Biochemist: The target is a STAS domain-containing protein from Gammaproteobacteria: MSGARIVKRQQDELRVEGDLVFETVGPLLSEGVSLFGGGSRITIDLAGVGAIDSAGVALLLEWLSRARERGCSIAFRDVPDALWRIARLSNLDSLLPVAD

The starting minibinder is: MSERRRERLEEEYEETREEIREMFEKLREENPDMSDETFDEAEAAIMEKFDEGFPRMMRRGQDEKDFRLLKRFAMIEVAQVVQ

Computed backbone of the complex, before any changes:
């Protein structure tokens, strides 16, 4: 996929790099979920994220749902301001657990 | 197996399209001082993206789990229309 990827930093830490937009989020869904292990607590670092649209927010919410289904706790670090703006306008900002 | 799953997803796709139309009906009622043109353009744009995403999802062999992502996208877009 040409604009985004997930890098596993440690057992409990993933980093997302690239754009989180309509064109890029599809493959990232299953890729991230494949790393959600039951009983684990994972931090997803967003410092490397570039452009974001509503699909980026959708991805984070779906990751949260899938993690809960697998017994995995996830939280986000360095959430970009653009992502917060969309979440707030959609009344979804309280749903995003923040690490750090 | 594949045919039944495809048919179920196509039904969910059509149901979601109707849900979006209904949400726009409610938005029009709640915001009478916004023009019908504004709502028509927003609805068409959202629907175009939704209609683009579904065949792409189906071609990749994705299923109802990936459909949830597409539906979330559409609902977030609708939530922003009057903001």
């Amino acid at each position: 996929m040409s604009g985004a990827r997930i890098v596993k930093r440690q057992q409990d830490e993933l980093r997302v790099e690239g754009d989180l937009v309509f064109e890029t989020v599809g493959p990232l869904l299953s890729e991230g979920v494949s790393l959600f292990g039951g009983g684990s607590r994972i931090t997803i670092d967003l410092a490397g994220v570039g452009a974001i649209d509503s699909a980026g927010v959708a991805l984070l919410l779906e990751w949260l749902s899938r993690a809960r289904e697998r017994g995995c706790s996830i939280a986000f670090r360095d959430v970009p301001d653009a992502l917060w703006r969309i979440a707030r306008l959609s009344n979804l900002d309280s749903l995003l657990p923040v690490a750090d | 197996m594949s045919e039944r799953r495809r048919e179920r997803l196509e039904e969910e796709y059509e149901e979601t399209r109707e849900e979006i139309r209904e949400m726009f009906e409610k938005l029009r009622e709640e915001n009478p001082d916004m023009s019908d043109e504004t709502f028509d353009e927003a609805e068409a744009a959202i629907m175009e993206k939704f209609d683009e995403g579904f065949p792409r999802m189906m071609r990749r062999g994705q299923d109802e789990k990936d459909f949830r992502l597409l539906k979330r996208f559409a609902m977030i877009e609708v939530a922003q229309v009057v903001q």

Structural biologist: All structures and binding effects here are predictions rather than measurements.

Biochemist: Binder Arg68 salt-bridges to target Glu62 and Glu69, and binder Ile76 rests against target Ser54, Val57, Ala58 and Leu92. Does arginine 68 to tyrosine with isoleucine 76 to leucine push affinity up or down?

Structural biologist: Far down, by prediction. No reliable binding arrangement emerges. Lost charge pairing or altered hydrophobic fit could be responsible.

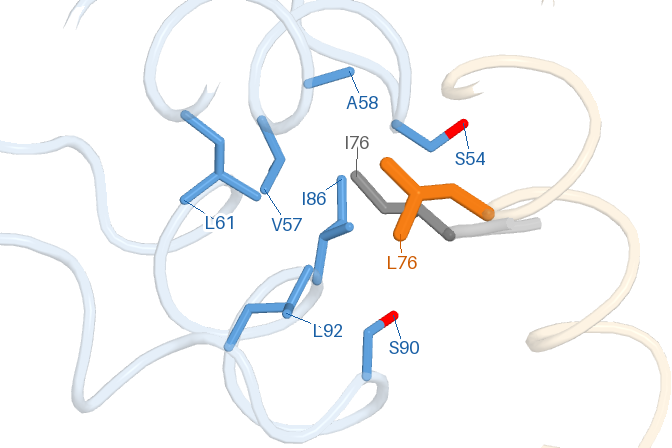
Isoleucine 76 to leucine near target Val57 and Leu92, with the old side chain gray, the new orange and target residues blue. Dashes in these pictures mark polar contacts in a single prediction; the text counts only contacts that most of the models share.

Biochemist: Binder Lys49 touches target Phe22 and pairs with Glu23. With lysine 49 to asparagine and isoleucine 76 to serine, is the binder less sticky?

Structural biologist: Yes, much less in the model. Asn49 loses steady contact, Ser76 only grazes the target, and the binder shifts. Small, polar serine probably suits that hydrophobic patch poorly, though the lost salt bridge may contribute.

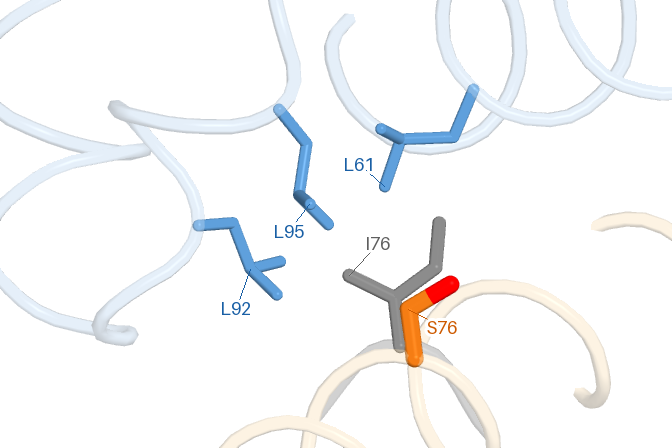
Isoleucine 76 to serine near target Leu61, Leu92 and Leu95, with the old binder overlaid on the new pose.

Biochemist: Binder Gln83, in the terminal loop, touches target Leu89. Does glutamine 83 to proline make a better or worse binder?

Structural biologist: Neither; predicted binding is comparable, so the starting design stays. Proline makes no lasting contact, suggesting that one matters little.

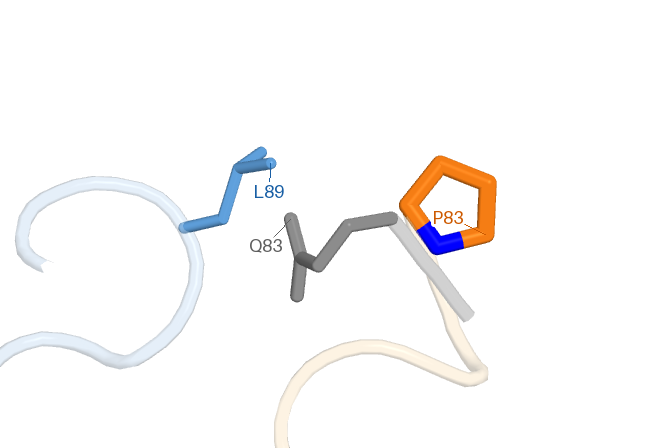
Glutamine 83 to proline beside target Leu89.

Biochemist: Arg72, in the binder's third helix, lies against target Ala58 and Leu61 and pairs with Glu62. Which way does arginine 72 to proline with glutamine 83 to methionine move affinity?

Structural biologist: Sharply down in the prediction, with no dependable placement. Proline likely disrupts the helix besides removing the salt bridge, although this mutant doesn't isolate it.

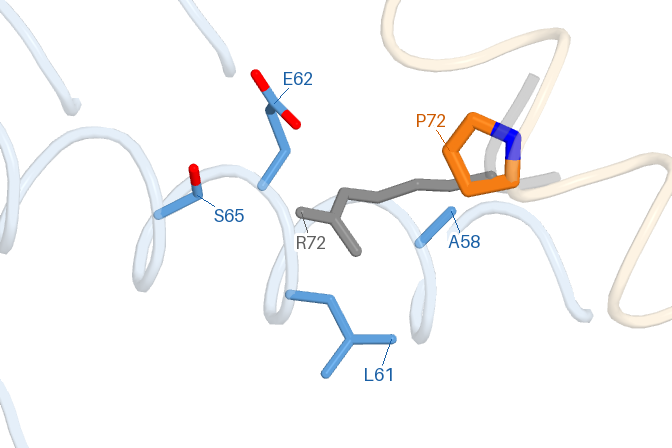
Arginine 72 to proline near target Ala58, Leu61 and Glu62.

Biochemist: Binder Arg60 grazes target Gly26, and binder Lys65 touches target Arg66. Does arginine 60 to asparagine with lysine 65 to alanine reduce stickiness?

Structural biologist: No, it's predicted to be stickier, and both mutations carry forward. Asn60 has no steady contact and Ala65 only brushes the target. Binder Leu70 gains contact with target Phe22, while binder Arg68 loses a hydrogen bond to target Ser65. Removing positive charge beside target Arg66 may help, but neither mutation can take sole credit.

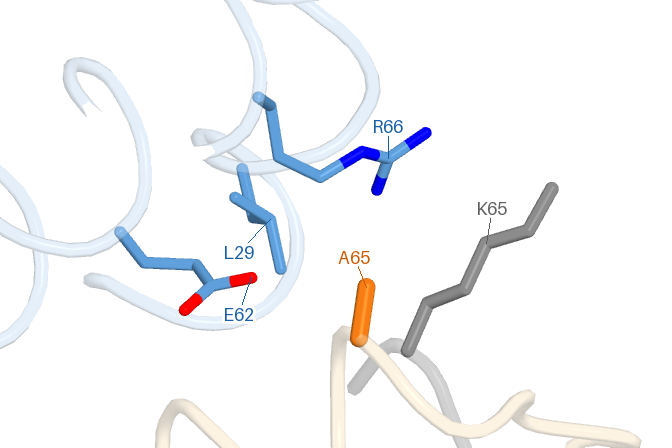
Lysine 65 to alanine near target Leu29, Glu62 and Arg66.

Biochemist: With binder Leu70 now against target Phe22, is leucine 70 to tyrosine better or worse?

Structural biologist: Worse than the best design so far, computationally. Tyrosine still touches Phe22, so the contacts don't explain it; perhaps its bulk fits poorly.

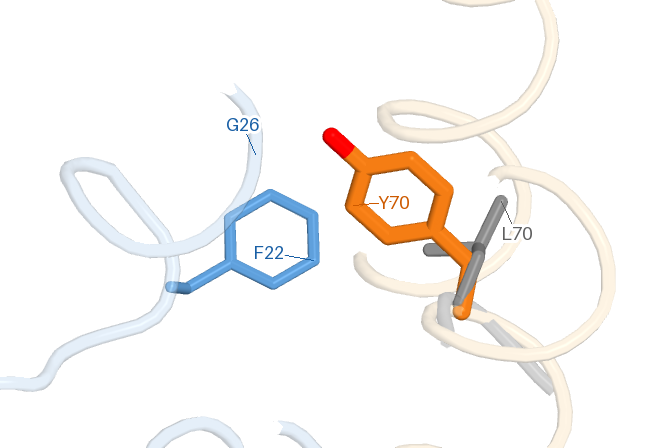
Leucine 70 to tyrosine near target Phe22 and Gly26.

Biochemist: Binder Asp66 scarcely reaches target Gly26 and Leu29. Does aspartate 66 to histidine raise or lower affinity?

Structural biologist: It raises predicted affinity, giving the new best design so far. Histidine settles against both residues and hydrogen-bonds to the target's Gly26 backbone and Ser30. Its ring seems to supply both packing surface and polar atoms within reach of partners.

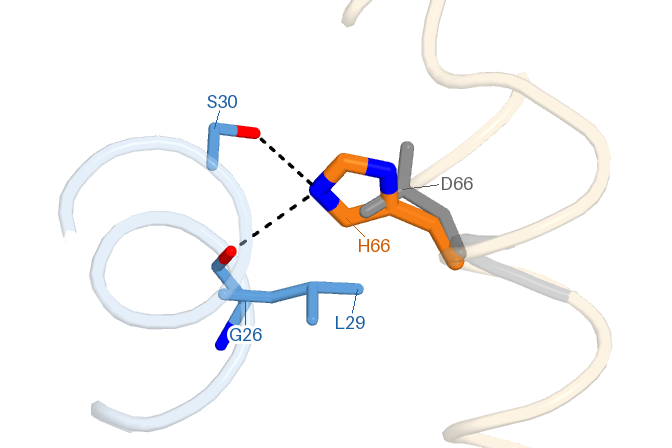
Aspartate 66 to histidine near target Gly26, Leu29 and Ser30.

Biochemist: Binder Arg68 still pairs with target Glu62, and binder Ile76 occupies its hydrophobic patch. Does arginine 68 to alanine with isoleucine 76 to phenylalanine loosen binding?

Structural biologist: Yes, greatly, the model suggests. It finds no convincing complex. Alanine cannot form the salt bridge, and phenylalanine may crowd the patch.

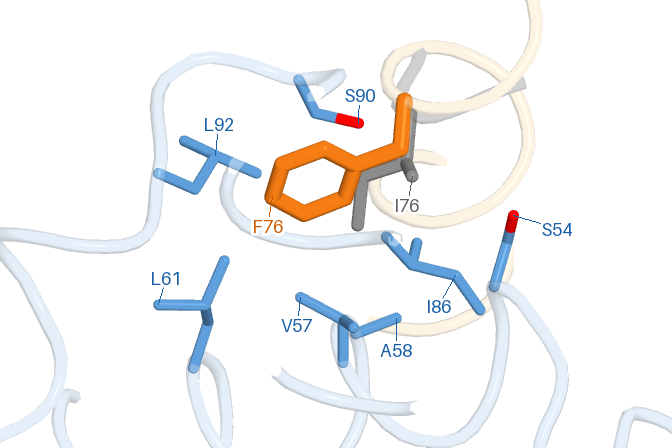
Isoleucine 76 to phenylalanine near target Val57 and Leu92, with the mutant overlaid on the earlier pose.

Biochemist: Binder Ala65 now touches target Arg66, while binder Val78 has no regular partner. Is alanine 65 to proline with valine 78 to isoleucine better or worse?

Structural biologist: Comparable in the prediction, and neither is kept. Pro65 retains the contact and Ile78 gains none. Proline is probably tolerated because it sits near the helix's start.

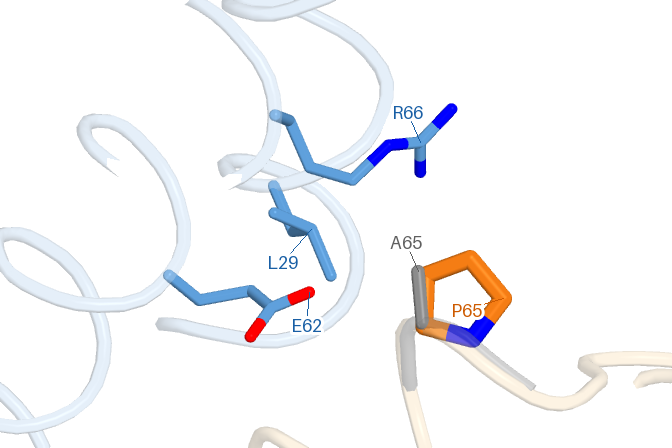
Alanine 65 to proline near target Leu29, Glu62 and Arg66.

Biochemist: At the contacts with target Arg66 and Phe22, does alanine 65 to glutamate with leucine 70 to serine send affinity up or down?

Structural biologist: Computed affinity falls steeply. Glu65 salt-bridges to target Arg66, but Ser70 loses Phe22, and binder His66 loses its bond to target Ser30. The added charge pairing apparently cannot compensate.

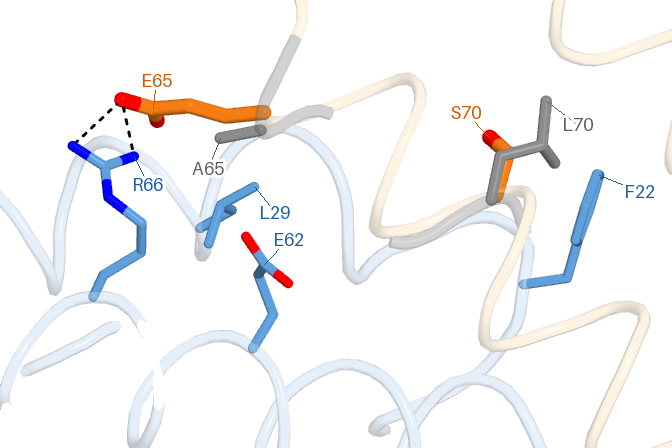
Alanine 65 to glutamate and leucine 70 to serine near target Arg66 and Phe22.

Biochemist: Binder His66 bonds to target Gly26 and Ser30, and binder Arg72 to target Glu62. Is the mutant with histidine 66 to leucine and arginine 72 to lysine less sticky?

Structural biologist: Yes, far less, as modelled. Lys72 preserves the salt bridge, but Leu66 retains only contact with target Leu29, and binder Lys49 loses its pairing with target Glu23. The missing polar bonds plausibly contribute.

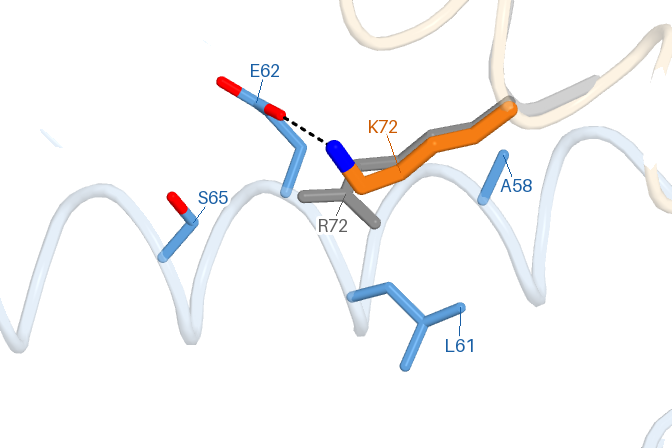
Arginine 72 to lysine near target Ala58, Leu61 and Glu62.

Biochemist: Back at the contact with target Leu89, does glutamine 83 to asparagine help or hurt?

Structural biologist: Neither, by prediction, so glutamine stays. Asparagine hydrogen-bonds to Leu89's backbone, but a bond at a presumably mobile chain end may be worth little.

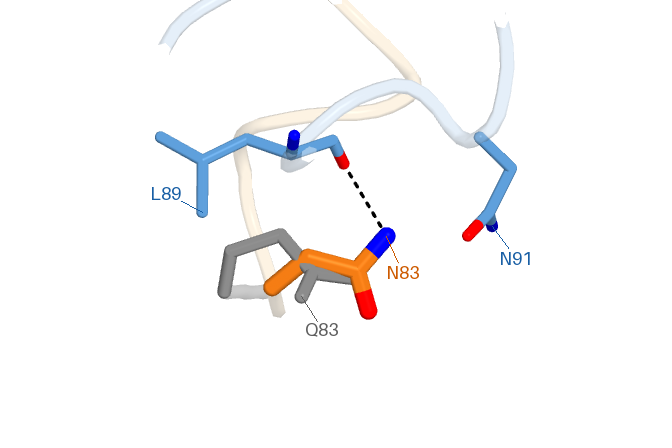
Glutamine 83 to asparagine near target Leu89 and Asn91.

Biochemist: Binder Phe73 meets target Phe22, Ser54 and Ala55. Where does affinity go with phenylalanine 73 to tyrosine, plus histidine 66 to phenylalanine at the hydrogen-bonding site?

Structural biologist: It's expected to drop a long way. Both rings keep their packing partners, but Phe66 lacks histidine's hydrogen bonds. That loss, or the cost of burying tyrosine's hydroxyl, could explain it.

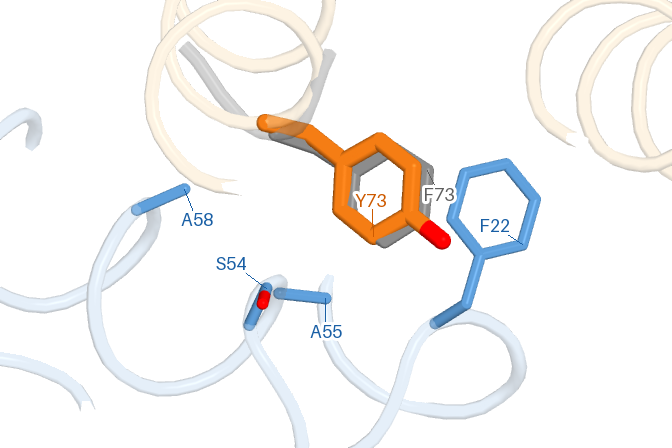
Phenylalanine 73 to tyrosine near target Phe22, Ser54 and Ala55.

Biochemist: Binder Gln80 hydrogen-bonds to target Ser54. Does glutamine 80 to arginine, with leucine 70 to arginine beside target Phe22, weaken the grip?

Structural biologist: Yes, the predicted loss is large. Arg80 keeps the bond and reaches target Ile86, while Arg70 hardly meets Phe22. Trading hydrophobic packing for charge is a plausible cause, though the effects aren't separated.

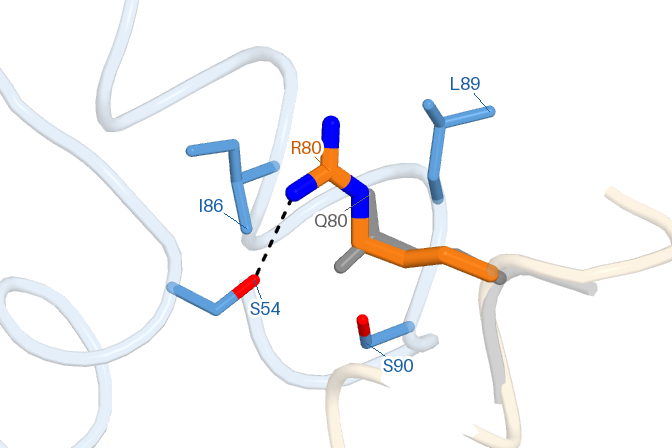
Glutamine 80 to arginine near target Ser54 and Ile86.

Biochemist: With binder His66 now present, is leucine 70 to tyrosine at target Phe22 better or worse?

Structural biologist: Worse again in the model. The Phe22 contact persists, leaving the cause unclear.

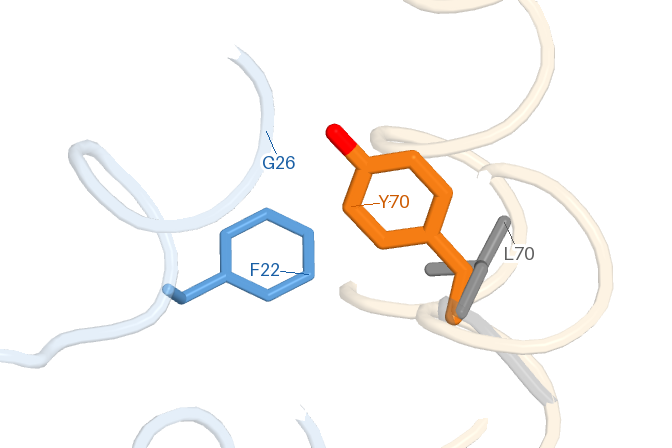
Leucine 70 to tyrosine beside target Phe22 and Gly26.

Biochemist: Binder Leu69 nestles among target Val25, Leu29, Ala58 and Leu59. Does leucine 69 to glutamine, with neighboring leucine 70 to phenylalanine, lift or lower affinity?

Structural biologist: It lowers computed affinity greatly. Phe70 still meets target Phe22, but Gln69 loses target Val25, and binder His66 loses target Ser30. A polar amide probably sits badly among those hydrophobic residues, though phenylalanine may share the blame.

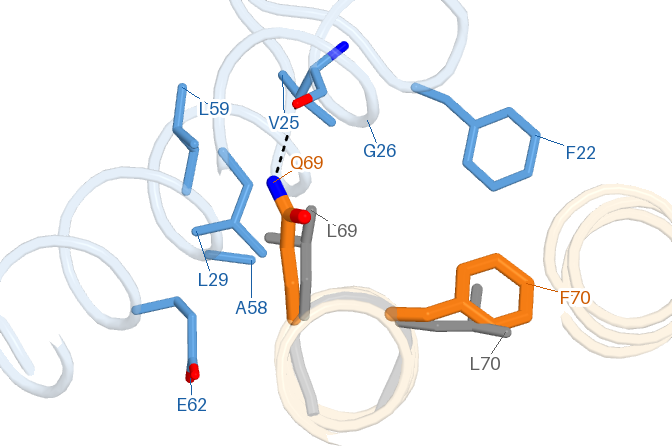
Leucine 69 to glutamine and leucine 70 to phenylalanine near target Phe22, Val25, Leu29 and Leu59.

Biochemist: Binder Glu77 hydrogen-bonds to target Ser54, as binder His66 does to target Gly26 and Ser30. Does histidine 66 to alanine with glutamate 77 to arginine cost stickiness?

Structural biologist: Yes, a great deal, by prediction. The binder can't be placed with confidence, perhaps because both hydrogen-bonding sites are disturbed together.

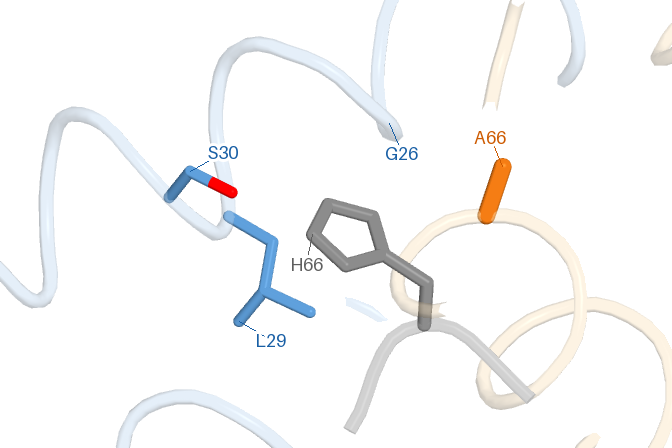
Histidine 66 to alanine near target Gly26, Leu29 and Ser30.

Biochemist: At the salt bridge to target Glu62 and the patch around target Val57, is arginine 68 to lysine with isoleucine 76 to valine better or worse?

Structural biologist: Worse, as computed. Lys68 only skims Glu62, Val76 keeps just target Ser54, and the binder's Ala65 contact and His66 bond to target Ser30 disappear. Both replacements preserve the chemistry but may lack the reach.

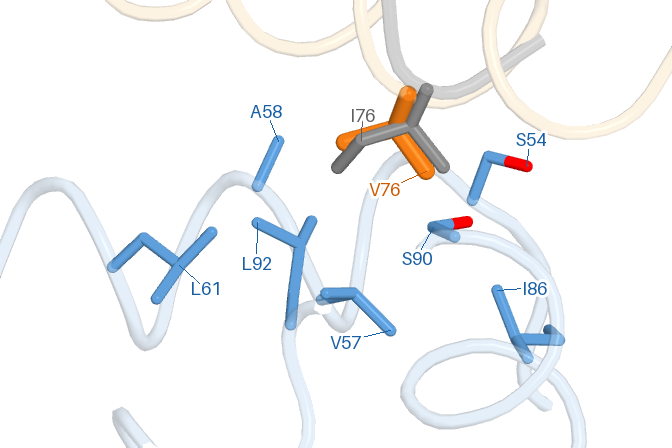
Isoleucine 76 to valine near target Ser54, Val57, Ala58 and Leu92.

Biochemist: Which design is best overall?

Structural biologist: The one with arginine 60 to asparagine, lysine 65 to alanine and aspartate 66 to histidine, predicted to bind far better than the start: MSERRRERLEEEYEETREEIREMFEKLREENPDMSDETFDEAEAAIMEKFDEGFPRMMRNGQDEAHFRLLKRFAMIEVAQVVQ

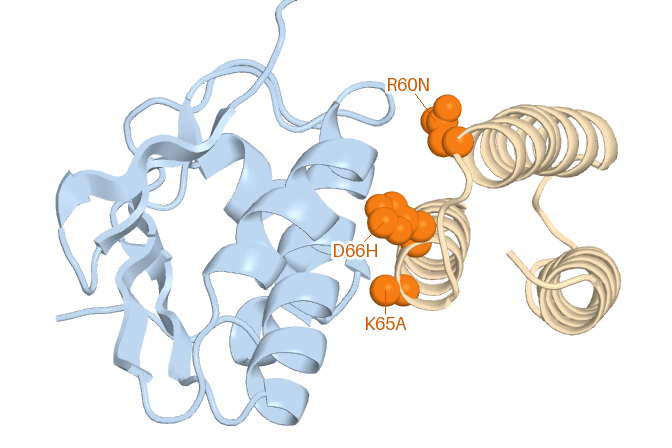
The final complex, with the target pale blue, the binder pale orange and the mutated side chains as orange spheres.

Biochemist: What does this target want from a binder?

Structural biologist: The predictions favor a third helix with closely fitted hydrophobic side chains: binder Leu69 against target Val25 and Leu29, binder Leu70 and Phe73 against target Phe22, and binder Ile76 against target Val57 and Leu92.

Around these, they favor binder His66 bonding to target Gly26 and Ser30, long binder arginines at 68 and 72 reaching target Glu62, and a small, uncharged residue at binder position 65. The best design also keeps binder Lys49 paired with target Glu23, and binder Glu77 and Gln80 bonded to target Ser54. Binder position 83 tolerates change.

They disfavor polar or bulkier replacements in the hydrophobic center, shorter side chains that lose their partners, and proline in mid-helix. Much of that rests on paired mutations; the clearest individual preferences are histidine over aspartate at binder position 66 and leucine over tyrosine at 70.